# A nanobody against streptothricin hydrolase

An arginine stood out at this site on streptothricin hydrolase, a positive charge on a loop amid leucines and a glutamate. Elsewhere, the surface offered a proline, tyrosines and threonines.

Target sequence: MTETAIEIAPDSALIVIDVQKGFDDASFWGPRNNPAAEENIAALMDAWRESGRPVVLVQHASLRTGSVLAPDRPGYALKDFVEERRHDAPLITKTVNSAFYGTPDLAAWLTARGIGQLVVVGIQTNMCVETTARMAGNLGYDVLVPLDATHTFDLAGPAGLSLTADELATATAVNLQGGGFARVVTTAGLLSAAGTAVGA

Starting nanobody: QVQLQESGGGLVQAGGSLRLSCAASGSIPSNAVMGWYRQAPGKEREFVAAISFIGIAQYADSVKGRFTISRDNAKNTVYLQMNSLKPEDTAVYYCAVIDLGTDAKYYWGQGTQVTVSS

Modelled complex:
Amino acid sequence: MTETAIEIAPDSALIVIDVQKGFDDASFWGPRNNPAAEENIAALMDAWRESGRPVVLVQHASLRTGSVLAPDRPGYALKDFVEERRHDAPLITKTVNSAFYGTPDLAAWLTARGIGQLVVVGIQTNMCVETTARMAGNLGYDVLVPLDATHTFDLAGPAGLSLTADELATATAVNLQGGGFARVVTTAGLLSAAGTAVGA
Amino acid sequence: QVQLQESGGGLVQAGGSLRLSCAASGSIPSNAVMGWYRQAPGKEREFVAAISFIGIAQYADSVKGRFTISRDNAKNTVYLQMNSLKPEDTAVYYCAVIDLGTDAKYYWGQGTQVTVSS
Repeated sequence: MTETAIEIAPDSALIVIDVQKGFDDASFWGPRNNPAAEENIAALMDAWRESGRPVVLVQHASLRTGSVLAPDRPGYALKDFVEERRHDAPLITKTVNSAFYGTPDLAAWLTARGIGQLVVVGIQTNMCVETTARMAGNLGYDVLVPLDATHTFDLAGPAGLSLTADELATATAVNLQGGGFARVVTTAGLLSAAGTAVGA
Repeated sequence: QVQLQESGGGLVQAGGSLRLSCAASGSIPSNAVMGWYRQAPGKEREFVAAISFIGIAQYADSVKGRFTISRDNAKNTVYLQMNSLKPEDTAVYYCAVIDLGTDAKYYWGQGTQVTVSS
């Protein structure tokens, strides 16, 4: 998909949602989409650091018995490539889908720094990523979602309905942009616009 | 170091109510989630309810609509109002403080017995 040139604010914040080891447990989650998600997230984290832009990490604690994301399970830990790239990034911990209902207060952190543009990436496309992006749109932020820097899993619904991970990602794109909450972009478009040292 | 003191357990008839309290003292983490877990004889400890510092509550499906969690941040105290109690709710109830930092850590109370007779 050809993308219009994107303007990235000098203080645009990269919000890295729930990139945790427990999401690699295929026996728990079933099939996933987008095997390039982690590579794209890493590239965006590197580009944001190189350009002096802020990164915020988010870590989800599932309180459901048996969850691979429970705080006492190894799956709670952030994936290694995220930990290696954390540096001075603050960590928001949460027990619900929206990072705006985590601790410390994400909205207050953003306001204190005058940040008006967010790039939201991570796991799961249709859950914590979509919830956080939609809420950010409601709160008046300029929201960019590179869906190729997200992934999700197939999901069963009511009355035997189900959607694949790709169908869910499509629905997220339509809902976020069609509903006026966010602009759906690509990682490549963001890397080009961020003015990384290597334009290739 | 976090110390937790539960109170409010006891024996109650099915359909009755109890209110549990847990006071936390010591070095309480600023991002702490406070909650309740329970363990019935022969079963694993299971999640009951938790509440974040900003007041976001979550419940196990088996207690939704019957139990209400709340917290008083000034007193570092968490409460569990248990209504419409069933014999299946019989368990030792443990207060928990969960430090969610990069490597999460649980702090546990000693437990308080709740017994629901039919």

All structures and outcomes here were model predictions, and experiments might tell a different story. Residues are numbered sequentially along each chain, without an antibody numbering scheme.

At the start, the binder's CDR3 lay across the target's Ala61, Pro71, Tyr76 and Thr93 and reached the arginine, Arg86. Its CDR2 met the target's Thr95, Val96 and Tyr101. Each round mutated the best design so far.

## Round 1: L100N

In a word, the prediction for L100N was worse, and by a wide margin. Leu100 in CDR3 had packed against the target's Ala61, Pro71 and Thr93, while its backbone hydrogen-bonded to Tyr76. With asparagine, no reliable binding arrangement emerged. A polar amide was probably a poor substitute for hydrocarbon on this largely nonpolar patch.

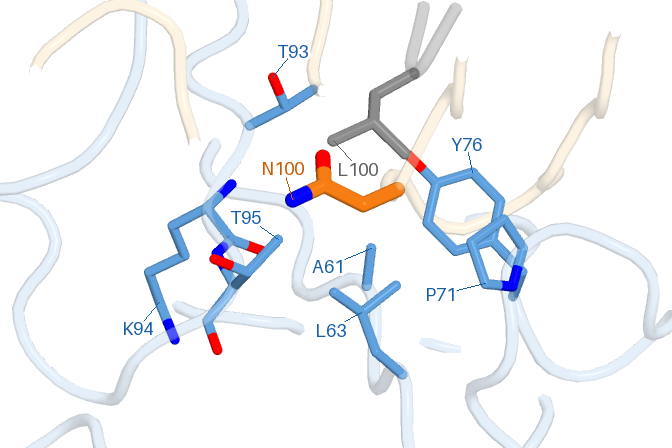
L100N laid onto the earlier pose near Ala61, Pro71 and Thr93, with the old side chain gray, the new one orange and target residues blue. Only one of the repeated predictions is pictured each time, with dashes for its possible hydrogen bonds; a bond that most other predictions lack is treated as absent in the text.

## Round 2: N31T/G101P/T102L

For N31T/G101P/T102L, the computed verdict was a heavy loss. The binder's Asn31 had rested on the target's Thr103, its Gly101 had grazed Tyr76, and its Thr102 had hydrogen-bonded to Arg86. The variant could not be placed with confidence. Proline may have overconstrained CDR3, but the three effects were inseparable.

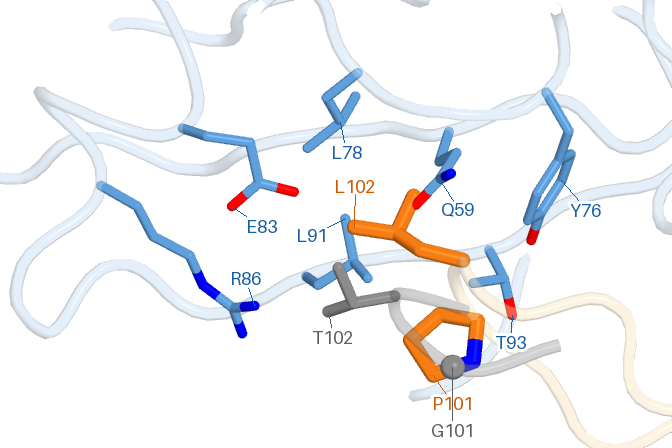
T102L and G101P laid onto the earlier pose near the target's Gln59, Tyr76 and Arg86.

## Round 3: T102Y

With T102Y, predicted binding improved. Threonine's hydrogen bond to Arg86 gave way to a ring that packed against the target's Leu57, Leu78, Arg86 and Leu91, and the binder's backbone there hydrogen-bonded to Gln59. Covering the leucines and arginine's long side chain apparently outweighed losing Leu100's backbone bond to Tyr76. The mutation was carried forward.

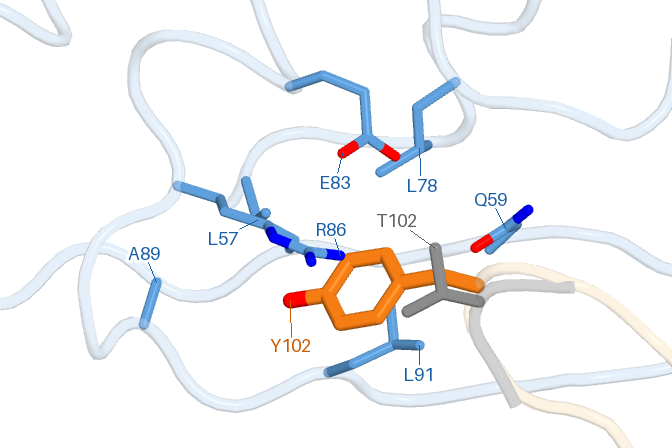
T102Y among the target's Leu57, Gln59, Leu78, Arg86 and Leu91.

## Round 4: Q58R/Y102V/A104P

The binder bearing Q58R/Y102V/A104P was predicted to fall far short of the best design so far. In CDR2, Arg58 kept glutamine's hydrogen bond to the target's Thr95 backbone, but lost the one to its side chain and approached the like-charged Arg64. Val102 only brushed the surface tyrosine had covered. Pro104 retained alanine's packing on Pro71 and Tyr76, although the binder's Ile98 left Pro71. Repulsion and lost packing may both have contributed.

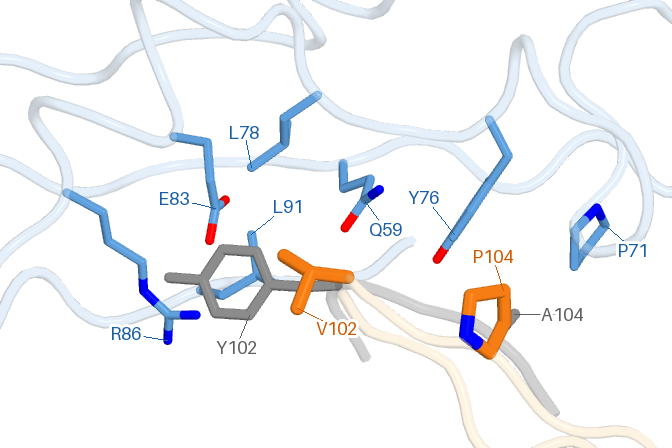
Y102V and A104P near the target's Pro71, Tyr76, Leu78 and Leu91.

## Round 5: F53S/Y106I

The F53S/Y106I variant's modelled grip was tighter than before. In CDR2, Phe53 had made no lasting contact, and serine just grazed the target's Thr103. In CDR3, Ile106 kept tyrosine's packing on Asp72 but not on Pro71. The binder's Gln58 picked up Val96, while Leu100 lost Pro71. These exchanges did not clearly explain the gain, and both mutations were kept.

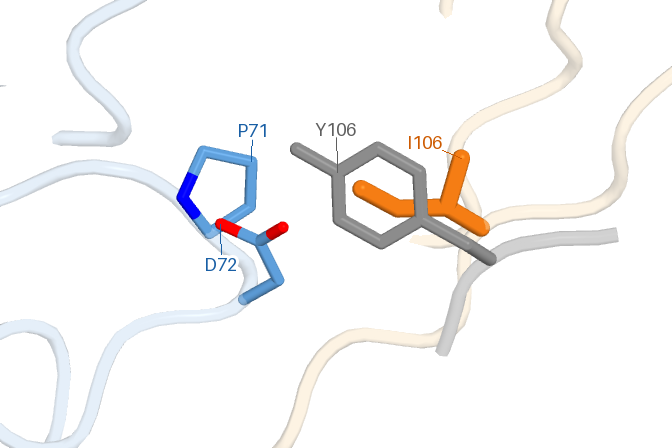
Y106I beside the target's Pro71 and Asp72.

## Round 6: I56Q/G101M/Y102D

The I56Q/G101M/Y102D variant was predicted to bind much worse. Gln56 in CDR2 retained isoleucine's contact with the target's Tyr101 but lost Val96. Gly101's backbone had by now been hydrogen-bonding to Tyr76; methionine instead packed on the target's Thr103 and Pro104. Asp102 held none of tyrosine's contacts. The binder had shifted position, suggesting that the altered CDR3 no longer suited its original seat.

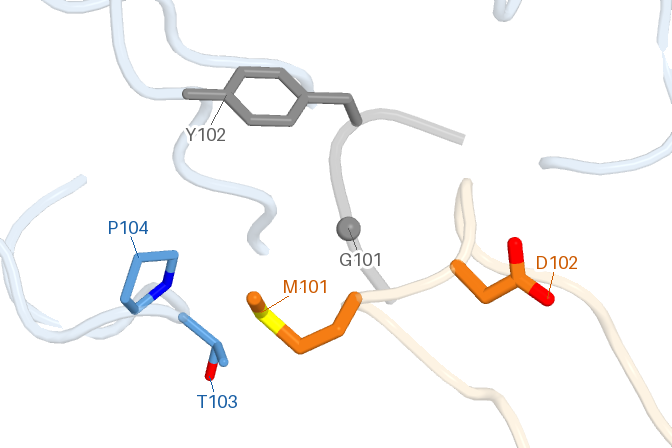
Y102D and G101M near the target's Thr103 and Pro104, with the old binder laid onto the new pose.

## Round 7: S52T/D99E

Put briefly, the prediction for S52T/D99E was far worse. Neither original residue had a steady target contact; Thr52 in CDR2 now brushed Thr95, and Glu99 in CDR3 still had none. Yet the binder's Leu100 lost Ala61, and Tyr102 traded Gln59 and Arg86 for packing on Glu83. The contacts did not reveal why such conservative changes disturbed CDR3.

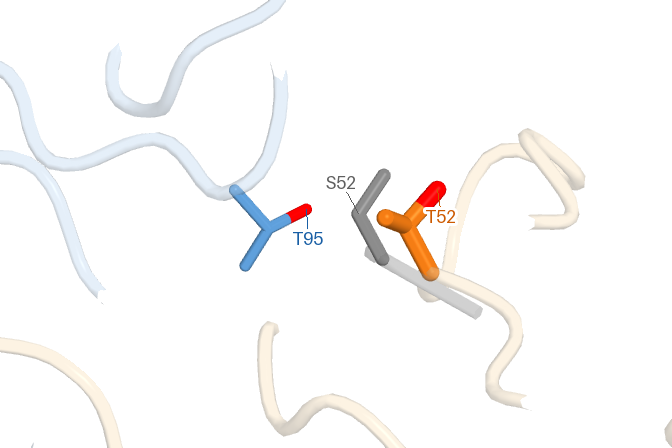
S52T beside the target's Thr95.

## Round 8: P29R/N31D/D103T

The computed verdict on P29R/N31D/D103T was a gain. In CDR1, Asp31 packed on the target's Thr103, which asparagine had lately only grazed, while Arg29, like proline before it, made no steady contact. The binder's own Thr103 brushed Tyr76 as aspartate had. The firmer CDR1 contact may have helped, but no mutation was tested alone. All three were carried forward.

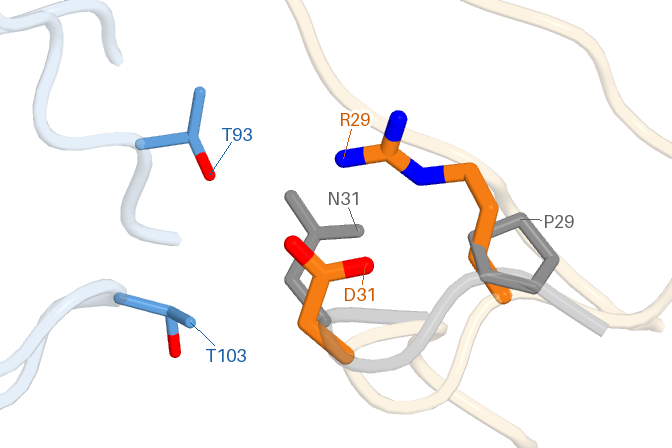
N31D and P29R, with the target's Thr93 and Thr103.

## Round 9: Y102F/A104M

With Y102F/A104M, predicted binding suffered badly. Tyr102 had covered the target's Leu78, Arg86 and Leu91, and Ala104 had sat against Pro71 and Tyr76. Once the first lost its hydroxyl and the second grew longer, no dependable complex was modelled. This round alone could not distinguish the two changes.

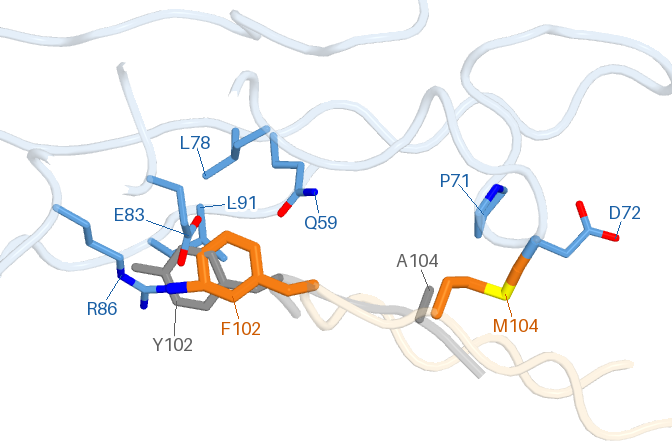
Y102F and A104M near the target's Pro71, Leu78, Arg86 and Leu91.

## Round 10: Y102E/I106P

The binder carrying Y102E/I106P performed far below the best design so far in the model. Glu102 formed a salt bridge with the target's Arg86 but gave up the ring's packing and the backbone bond to Gln59. Ile106 had been touching both Pro71 and Asp72; proline held neither. The ion pair apparently could not repay these combined losses.

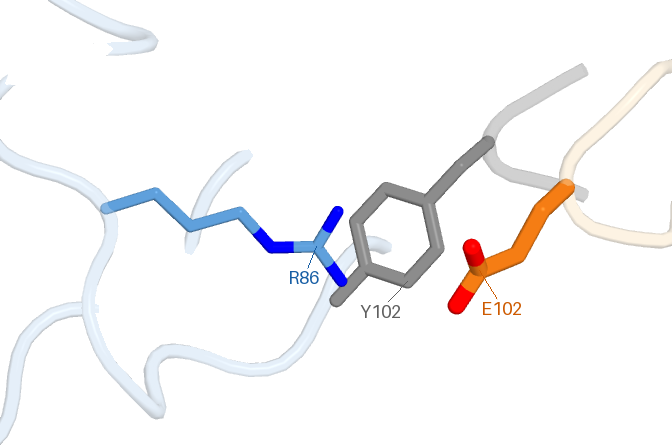
Y102E near the target's Arg86, with the old binder laid onto the new pose.

## Round 11: Y102F

The Y102F variant's predicted hold was about as tight as before. Phenylalanine preserved the packing on the target's Leu78, Arg86 and Leu91 and the backbone bond to Gln59. The hydroxyl therefore seemed dispensable, pointing to A104M as the likely trouble in round 9. Tyrosine stayed in the design.

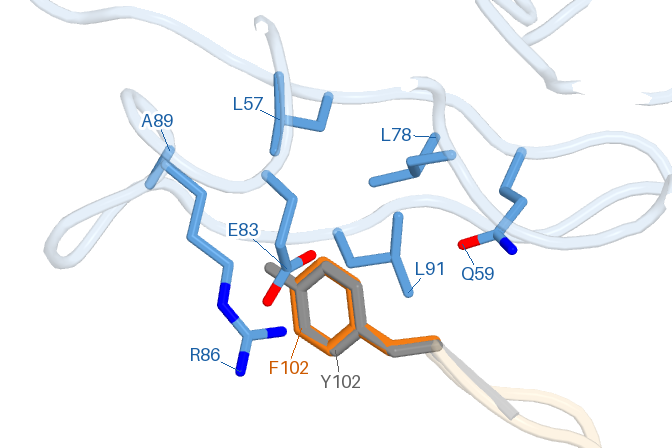
Y102F among the target's Gln59, Leu78, Arg86 and Leu91.

## Round 12: S53D/Q58L/L100V

The S53D/Q58L/L100V variant was expected to bind far more weakly. Asp53 lost serine's faint contact with the target's Thr103. Leu58 still packed on Thr95 and Val96 but could not make glutamine's hydrogen bonds. The shorter Val100 left Ala61, packing on Thr95 and bonding to Thr93 through its own backbone. The binder's Tyr102 also lost Gln59, Leu78 and Arg86, so the disruption extended beyond the mutated residues.

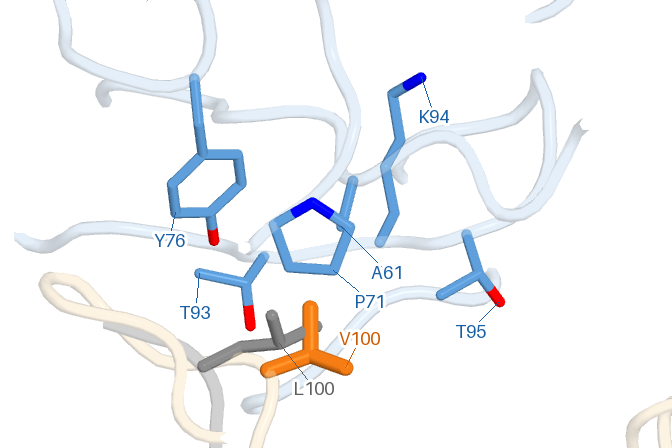
L100V near the target's Ala61, Thr93 and Thr95.

## Round 13: S53G/I56D/G101S

In short, S53G/I56D/G101S came out much worse in the prediction. Gly53 made no steady contact, Asp56 abandoned isoleucine's packing on the target's Val96 and Tyr101, and Ser101 merely grazed Tyr76 where glycine had hydrogen-bonded. Neighboring contacts loosened too, including Tyr102's bond to the target's Gln59. A carboxylate facing nonpolar side chains was one plausible cause.

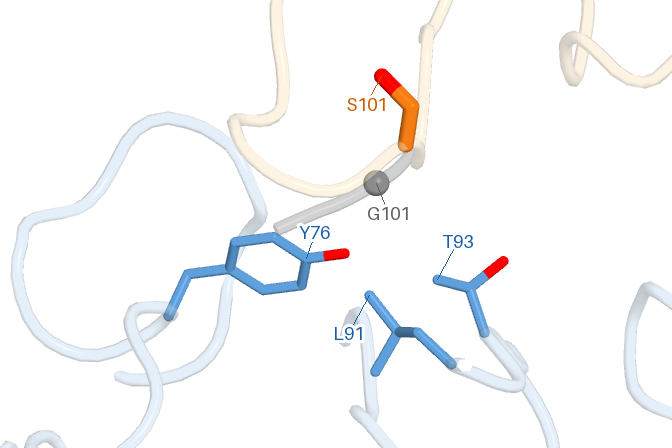
G101S near the target's Tyr76, Leu91 and Thr93.

## Round 14: I54V

For I54V, the computed verdict was neutral. Ile54 in CDR2 had packed on the target's Tyr101, whereas valine, one carbon smaller, made no lasting contact. That packing apparently contributed little. Isoleucine was retained.

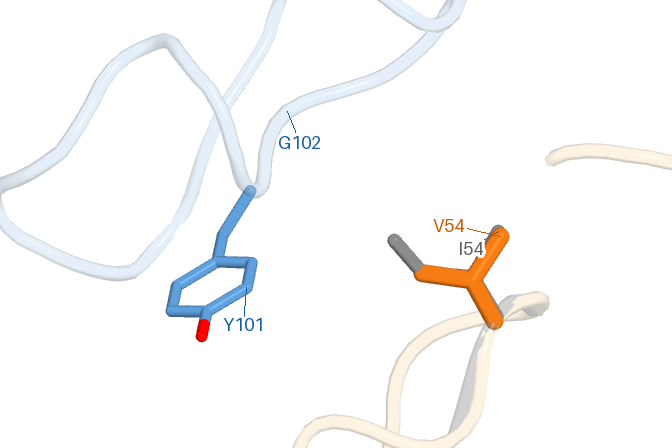
I54V beside the target's Tyr101 and Gly102.

## Round 15: Y102R/I106Y

Under Y102R/I106Y, modelled binding declined sharply. Arg102 kept the backbone bond to the target's Gln59 and formed a salt bridge with Glu83, but lost the leucine packing and came near the positive Arg86. Tyr106 packed on Pro71 and Asp72 just as isoleucine had, making the arginine the likelier cause.

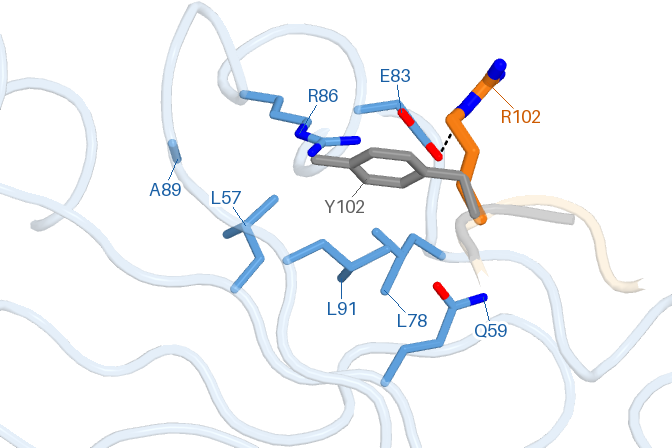
Y102R among the target's Gln59, Glu83 and Arg86.

## Round 16: V33L/I56T/Y102I

The binder with V33L/I56T/Y102I was predicted to trail the best design so far considerably. Leu33 in CDR1 grazed the target's Thr95, as valine had. Thr56 only skimmed Val96 and Tyr101, and the binder's Ile54 lost its packing there. Ile102 kept Gln59 and Leu78 and reached Glu83, but missed Arg86 and Leu91, suggesting that a branched chain could not match the ring's coverage.

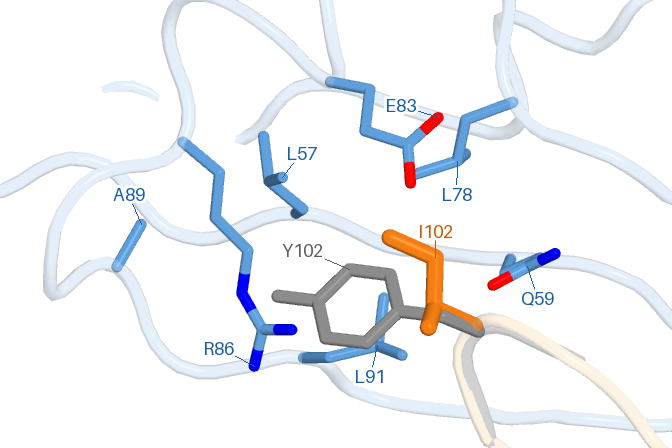
Y102I among the target's Leu78, Glu83, Arg86 and Leu91.

## Round 17: Y102D/I106S

The Y102D/I106S variant's computed grip was much looser than before. Asp102 kept the backbone bond to the target's Gln59 and paired with Arg86, but shed the ring's packing and lay near the negative Glu83. Ser106 lost Pro71 and Asp72. As in round 15, a charge that attracted one of Glu83 and Arg86 probably repelled the other.

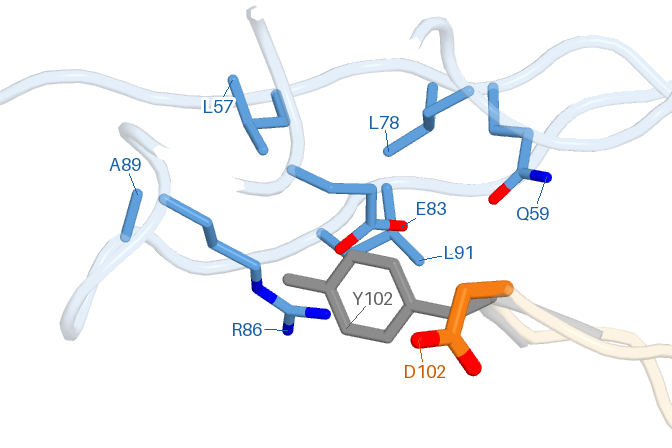
Y102D among the target's Gln59, Glu83 and Arg86.

## Round 18: I56L/Y102N/A104W

The I56L/Y102N/A104W variant bound far worse in the model. It replaced the binder residues that had packed on Val96 and Tyr101, on Leu78 and Leu91, and on Pro71 and Tyr76, and no trustworthy placement remained. Loss of the ring at 102 and crowding at 104 were both plausible, though neither was isolated.

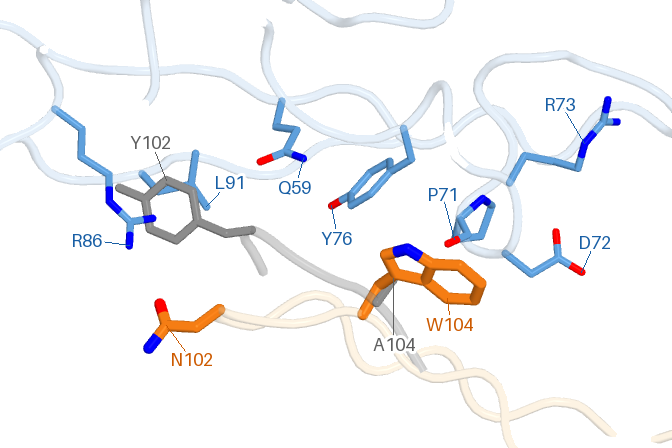
Y102N and A104W laid onto the earlier pose near the target's Pro71, Tyr76, Arg86 and Leu91.

## The resulting design

The best design overall came from round 8 and carried P29R/N31D/F53S/T102Y/D103T/Y106I. It was predicted to bind far better than the starting nanobody, with a confidently modelled interface.

Final nanobody: QVQLQESGGGLVQAGGSLRLSCAASGSIRSDAVMGWYRQAPGKEREFVAAISSIGIAQYADSVKGRFTISRDNAKNTVYLQMNSLKPEDTAVYYCAVIDLGYTAKIYWGQGTQVTVSS

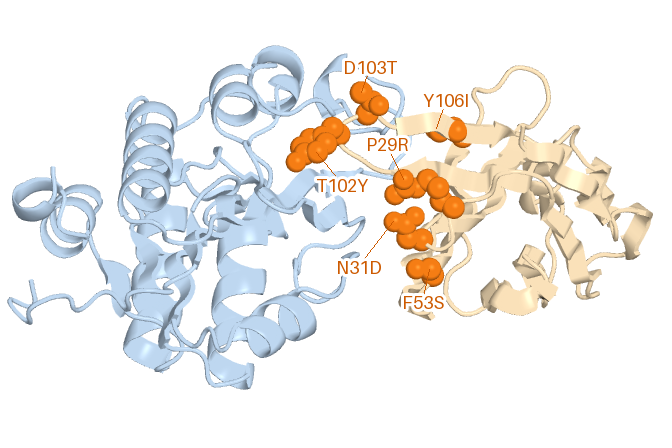
The final complex, with the target pale blue, the binder pale orange and side chains differing from the start as orange spheres.

## What this target wants from a binder

The predictions favored an aromatic ring at binder position 102, tyrosine or phenylalanine, covering the target's Leu78, Arg86 and Leu91 while the backbone bonded to Gln59. They also favored leucine at 100, against Ala61 and Thr93. Single mutations supported both preferences.

Combined mutations gave less certain support to glycine at 101, a small alanine at 104 against Pro71 and Tyr76, and a sizable hydrophobic residue at 106. In CDR2, the models favored isoleucine at 56 on the target's Val96 and Tyr101, and glutamine at 58 hydrogen-bonding to Thr95. Position 54 tolerated trimming.

The predictions argued against polar replacements at 56 and 100, bulk at 104, and charges at 102, where no variant with a salt bridge matched those with a ring.